# Mutating a nanobody against a Rickettsieae transglycosylase SLT domain-containing protein

The nanobody covered a mostly helical surface of its target, a transglycosylase SLT domain-containing protein from Rickettsieae. Aromatic, aliphatic and glutamine side chains lay there beside a cluster of acidic residues. Every structure and binding outcome here was predicted by a model, and none was measured experimentally.

Target sequence: MPQLIQKIEKEHEIPSGLLAAIASVESGLKPYAIGVSGKSVKASSKEEAKQIIKQYLAKGITNIDIGIMQINWRWHAKEFDQDLDDMLNPLQNIMYAAQLLKSLHEKHQSWQKAVRYYHSAKDEHHRKYSKAVLVSWLKQN

Starting nanobody: QLQLVESGGGLVQAGGSMRLSCAASRNVRKYEMGWHRQAPGKQRELVAKIYYGFAEYADSVKGRFTISRDNTKNTVYLQMNSLKVEDTAVYYCAAFGYDGTADYWGQGTQVTVSS

Folding the sequences together gives this model.
Amino acid sequence: MPQLIQKIEKEHEIPSGLLAAIASVESGLKPYAIGVSGKSVKASSKEEAKQIIKQYLAKGITNIDIGIMQINWRWHAKEFDQDLDDMLNPLQNIMYAAQLLKSLHEKHQSWQKAVRYYHSAKDEHHRKYSKAVLVSWLKQN
Amino acid sequence: QLQLVESGGGLVQAGGSMRLSCAASRNVRKYEMGWHRQAPGKQRELVAKIYYGFAEYADSVKGRFTISRDNTKNTVYLQMNSLKVEDTAVYYCAAFGYDGTADYWGQGTQVTVSS
């Protein structure tokens, strides 16, 4: 997992360790992590995670963060053709997050701002999130 | 094994438009797909690439070329508008995987822009 993230960082010209720091803060590097409206929900397998997500979606709840990089369903499911297997797949989840982070950097011309906006614009805890990512990044370097 | 076959190339007058297609032998949603080109005597260069909804373009084609994909047809497109003589090249479709598999390349299609 760490070597995969490092390869993706290099190929997308993301600062070494930054994507890994986000993964650590978002999910603790857990590939099938689920967040529902900001609260962690335990899943012990990909198939259990899919069933949990489907159950929340059936209730009309769409603010669901999926996988190791916590990709939000409401904002991003269309890009995956609403395919939960792909959204939960660690490689695809990390690759998508890398592209999202790169696009945010291109928009804001700042990695600090890119990290801030990576975690949903609606989250009033942007400074706390950015500090946690920075601390995690410094520990890796 | 993934196979890529380009089509749509040919002769076009400057200022004209052309659309290239790249048919893949299987689903390519997971790959970073791209178009590269090689003019006579020059190195192969990136023209455009796409991964999910994220597209990127070489500065020389921004605003004139559009990359797109249709996952239901396993096909990637390059729409080329306002063509210039400098766009004359062999255009290659490419797929780049991050799961340890080799990169895949098509055979290329010739685009010739006449003045």
């Amino acid at each position: 997992m760490p070597q995969l993230i490092q390869k993706i960082e290099k190929e997308h010209e993301i600062p070494s360790g930054l994507l890994a720091a986000i993964a650590s803060v978002e999910s603790g590097l857990k590939p099938y992590a689920i967040g529902v409206s900001g609260k962690s929900v335990k899943a012990s397998s990909k198939e259990e995670a899919k069933q949990i997500i489907k159950q929340y979606l059936a209730k009309g709840i769409t603010n669901i963060d999926i996988g190791i990089m916590q990709i939000n369903w409401r904002w991003h499911a269309k890009e995956f053709d609403q395919d939960l297997d792909d959204m939960l797949n660690p490689l695809q989840n990390i690759m998508y997050a890398a592209q999202l982070l790169k696009s945010l950097h291109e928009k804001h011309q700042s990695w600090q701002k890119a990290v801030r906006y990576y975690h949903s614009a609606k989250d009033e805890h942007h400074r706390k999130y950015s500090k946690a990512v920075l601390v995690s990044w410094l520990k890796q370097n | 094994q993934l196979q890529l076959v380009e089509s749509g190339g040919g002769l076009v007058q400057a200022g004209g438009s052309m659309r290239l297609s790249c048919a893949a032998s299987r689903n390519v949603r997971k790959y970073e797909m791209g178009w590269h080109r090689q003019a006579p005597g020059k190195q192969r260069e990136l023209v455009a690439k796409i991964y999910y909804g994220f597209a990127e373009y070489a500065d020389s084609v921004k605003g004139r070329f559009t990359i797109s994909r249709d996952n239901t047809k396993n096909t990637v497109y390059l729409q080329m508008n306002s063509l210039k003589v400098e766009d004359t090249a062999v255009y290659y479709c490419a797929a780049f995987g991050y799961d340890g598999t080799a990169d895949y390349w098509g055979q290329g299609t010739q685009v010739t822009v006449s003045s």

Residues were numbered sequentially along each chain, without an antibody scheme. In the starting model, R29 of CDR1 formed salt bridges with target D81, D83 and D86. In CDR2, Y52 rested against target E79, F80 and Y96, and F54 against target Y96, Q99, L100 and S103. CDR3 reached target E11, L91 and M95. Each design was made from, and compared with, the best one so far, called the parent.

1. Y51->R in CDR2 left predicted affinity about unchanged, so the parent was retained. Arginine kept the tyrosine's contacts with target M95 and Q99 but lost its hydrogen bond to target Q92. A new hydrogen bond from binder Y98 to target E11 may have compensated.

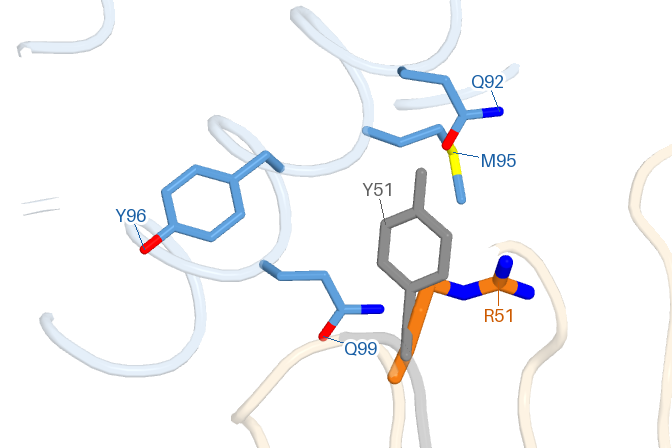
Y51->R beside target Q92, M95, Y96 and Q99, with the old side chain gray, the new one orange and target residues blue. Here and below, any dashes link polar atoms that lie close in one sampled model; the text follows the consensus of the predictions, so the two can differ.

2. K30->R in CDR1, combined with Y52->F, was computed to be unfavorable. In the parent, K30 touched target Q92 and Y52 hydrogen-bonded to it. Phenylalanine lacks the hydroxyl for that bond, but the model could not place this design reliably, leaving each mutation's share unclear.

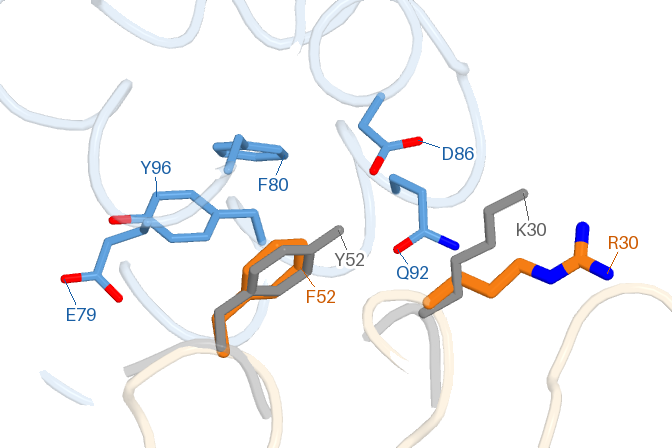
Y52->F and K30->R with target E79, F80, D86, Q92 and Y96.

3. With R29->L and the CDR2 mutation E56->D, predicted affinity decreased. Leucine could not replace arginine's salt bridges to the target aspartates, and shortening E56 may have strained its salt bridge to target K102. No dependable structure emerged to separate these explanations.

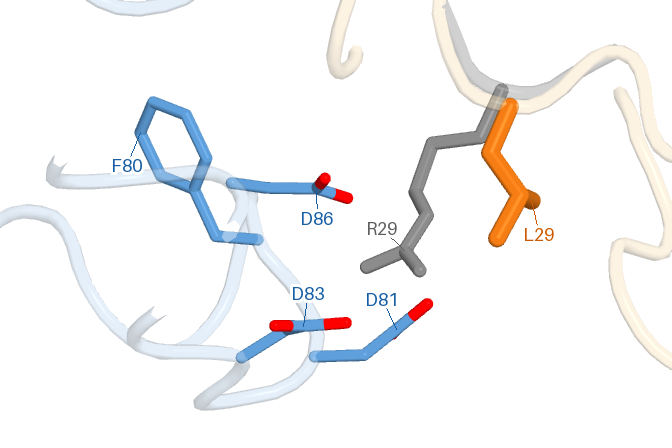
R29->L overlaid on the parent's pose, near target F80, D81, D83 and D86.

4. R29->Y together with Y98->E in CDR3 was predicted to destabilize the complex. The new contacts were uncertain. The design gave up the positive charge facing the target aspartates and put an acid where Y98 had touched target E11 and M95, possibly adding repulsion.

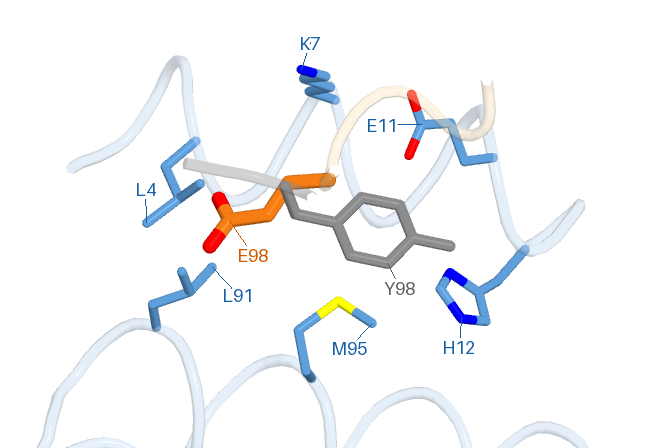
Y98->E overlaid on the parent's pose, near target K7, E11, L91 and M95.

5. The design carrying R29->K and Y52->F was predicted to bind more weakly, with no reliable placement. Lysine kept the charge, but its single amino group may have spanned the target aspartates less well than arginine's broad guanidinium. Losing the Y52 hydrogen bond to target Q92 could also have contributed.

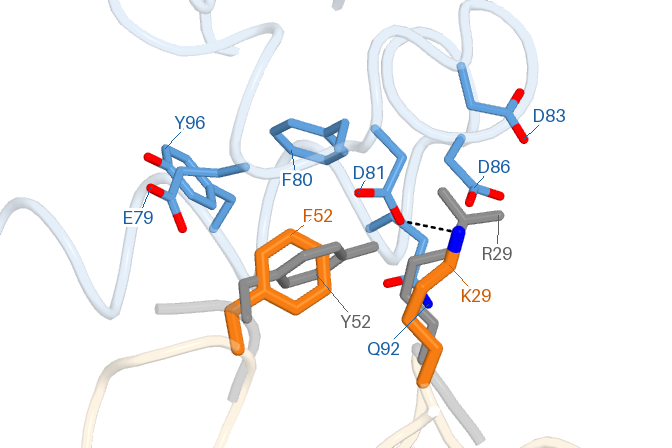
R29->K and Y52->F with target F80, D81, D83, D86, Q92 and Y96.

6. With K30->R alone, computed binding went down. Lysine had lain against target Q92, and the arginine's position could not be established. The contacts did not explain why such a conservative mutation was costly.

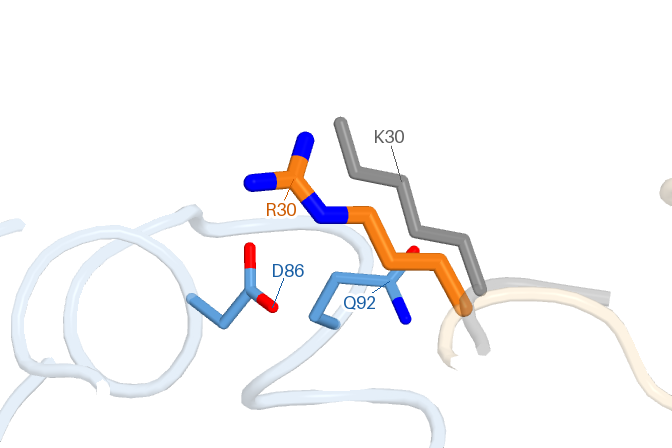
K30->R overlaid on the parent's pose, near target D86 and Q92.

7. R29->N plus Y98->I was computed to be unfavorable. Asparagine, short and neutral, could not form salt bridges with the target aspartates, while isoleucine removed the ring that had met target E11 and M95. Without a trustworthy structure, either loss remained a possible cause.

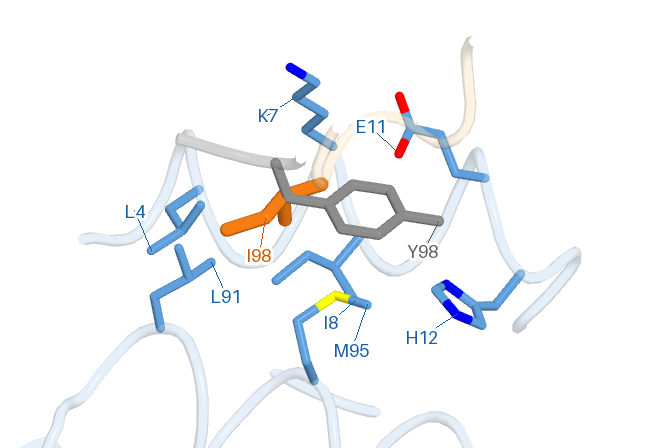
Y98->I overlaid on the parent's pose, near target I8, E11, L91 and M95.

8. Y51->T, Y52->F and G53->T, all in CDR2, were predicted to destabilize the complex, and its geometry was unresolved. Both tyrosines that had hydrogen-bonded to target Q92 were gone. A branched threonine may also have distorted the loop where the G53 backbone had bonded to target E79.

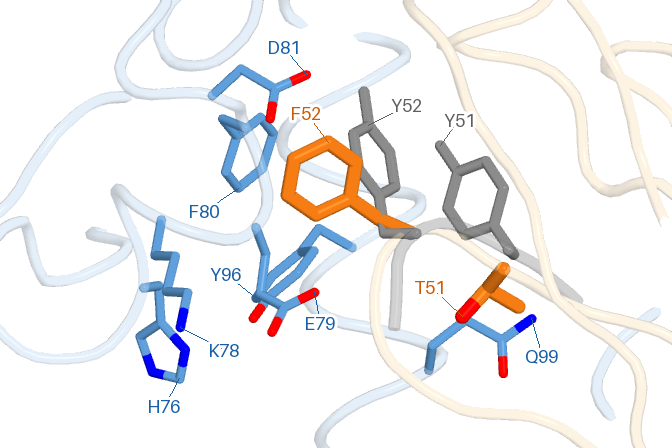
Y52->F and Y51->T overlaid on the parent's pose, near target E79, F80, Y96 and Q99.

9. With K30->R, Y51->V and the CDR3 mutation D99->L, predicted affinity increased, and this design replaced the starting nanobody as parent. R30 kept the contact with target Q92 and added a salt bridge to target D86. V51 still touched target Q99 but no longer reached Q92 or M95. Where D99 had met target L91, L99 lay against target L4 and K7, whose hydrocarbon portions plausibly suited leucine. Elsewhere, binder framework residue N71 gained a hydrogen bond to target D81, and binder Y98 lost contact with target E11. Since K30->R alone had been unfavorable, any benefit from it apparently depended on the accompanying mutations.

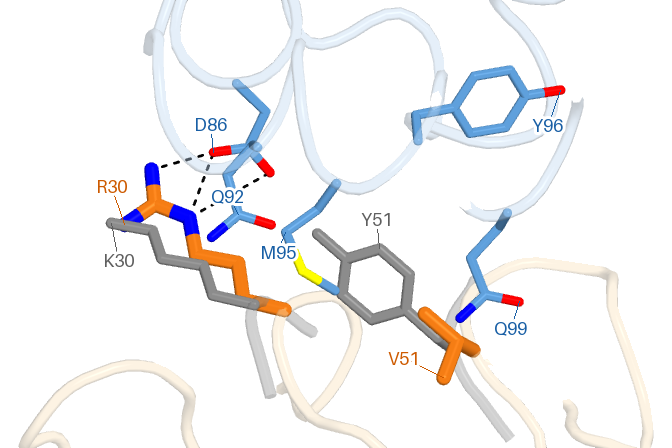
K30->R and Y51->V with target D86, Q92, M95, Y96 and Q99.

10. Y52->A sent computed binding sharply down and left no credible placement. A methyl group could neither cover target E79, F80 and Y96 nor hydrogen-bond to target Q92, so the mutation probably opened a gap in the interface.

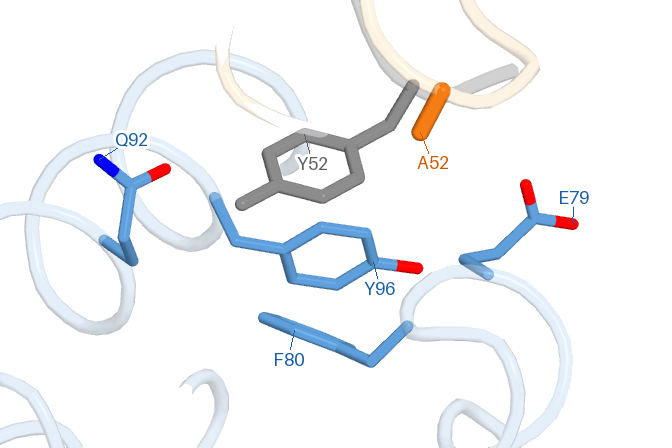
Y52->A overlaid on the parent's pose, near target E79, F80, Q92 and Y96.

11. The R29->I design was predicted to bind far more weakly. In the parent, R29 paired with target D81, D83 and D86 and hydrogen-bonded to the backbone of target F80. Isoleucine's position was uncertain, but its side chain could do neither. This single mutation pointed to R29 as a likely electrostatic anchor.

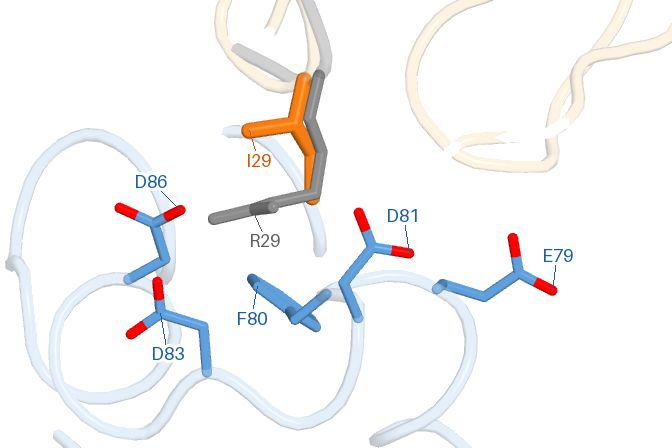
R29->I with target F80, D81, D83 and D86.

12. Y52->V was computed to be strongly unfavorable, and the complex could not be modelled with confidence. Although hydrophobic and larger than alanine, valine apparently lacked the reach and flat face that the ring had offered target F80 and Y96.

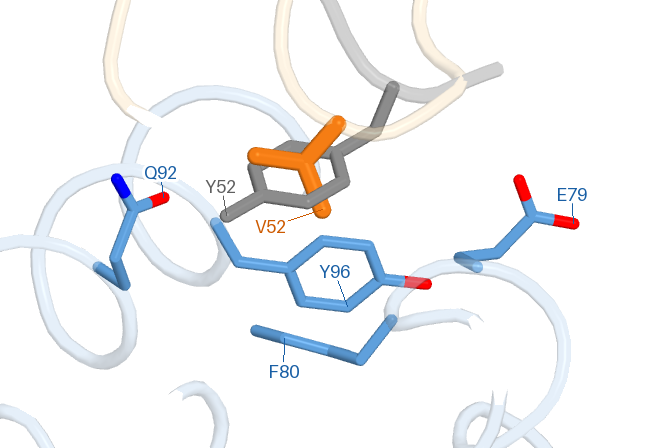
Y52->V with target E79, F80, Q92 and Y96.

13. The Y98->F design was predicted to bind much more tightly and became the parent. Tyrosine had touched only target M95, whereas phenylalanine settled against target L91, Q92 and M95. Removing the hydroxyl probably let the ring sit closer to this largely nonpolar patch without burying a polar group. The gain came even though binder E32 now lay near the like-charged target E11.

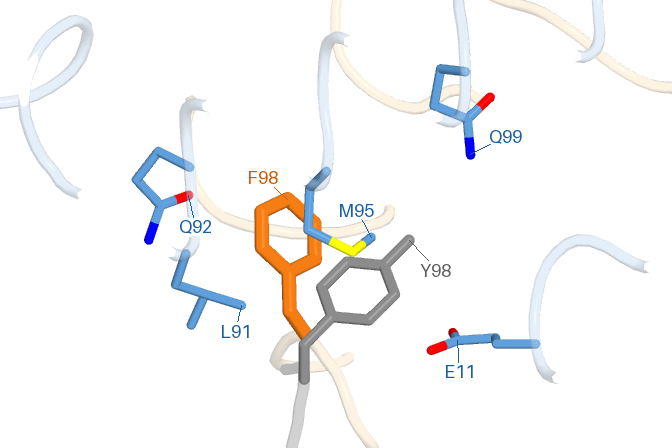
Y98->F with target E11, L91, Q92, M95 and Q99.

14. With G53->L, F98->Y and L99->I, predicted affinity decreased greatly, and no reliable arrangement was found. Restoring tyrosine reversed the preceding mutation and probably explained part of the loss. Leucine may also have disturbed the G53 backbone bond to target E79, and isoleucine the fit of L99 against target K7 and L91.

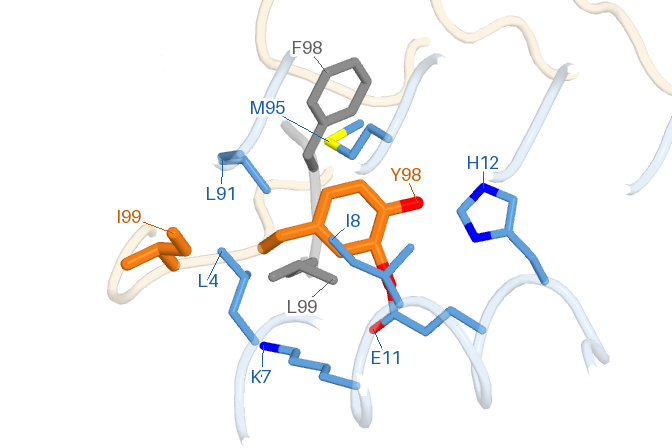
F98->Y and L99->I with target L4, K7, I8, E11, L91 and M95.

15. Y52->F with G53->S was predicted to stabilize the complex, and both mutations were kept. F52 lost the hydrogen bond to target Q92 but held its contacts with target E79, F80 and Y96 and added M95. S53 preserved the backbone bond to target E79 and also bonded to it through its side chain, while binder L99 gained contact with target I8. Y52->F had previously appeared only in unfavorable combinations, so the serine or the altered parent may have made the difference. Neither mutation was tested alone.

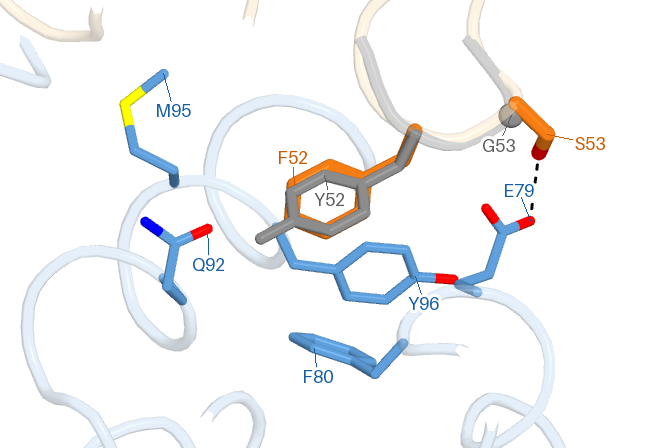
Y52->F and G53->S with target E79, F80, Q92, M95 and Y96.

Design 15 was the best overall, with a confidently modelled interface and far higher predicted affinity than the starting nanobody. It carried K30->R, Y51->V, Y52->F, G53->S, Y98->F and D99->L.

Final nanobody: QLQLVESGGGLVQAGGSMRLSCAASRNVRRYEMGWHRQAPGKQRELVAKIVFSFAEYADSVKGRFTISRDNTKNTVYLQMNSLKVEDTAVYYCAAFGFLGTADYWGQGTQVTVSS

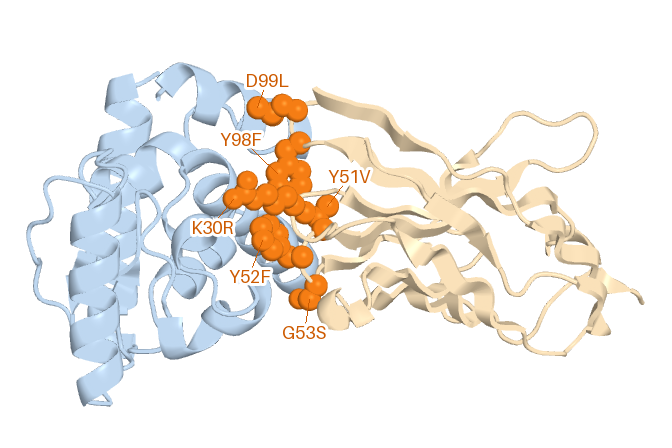
The final complex, with the target pale blue, the binder pale orange and side chains that differ from the start as orange spheres.

The predictions favored positive charge against the target's acidic cluster and nonpolar side chains against its helices. On the binder, that meant arginine at 29 facing target D81, D83 and D86, an aromatic ring at 52 against target F80 and Y96, and phenylalanine rather than tyrosine at 98 against target L91 and M95. Single mutations supported these three preferences. Binder R30, V51, S53 and L99 were favored only in combinations. Binder F54 and the salt bridge from binder E56 to target K102 persisted in the final model but were never tested individually.

The predictions argued most strongly against an aliphatic residue at binder position 29, a small side chain at 52 and a ring hydroxyl at 98. More tentatively, since other mutations came with them, they also disfavored every other replacement tried for R29 and branched or bulky residues at 53.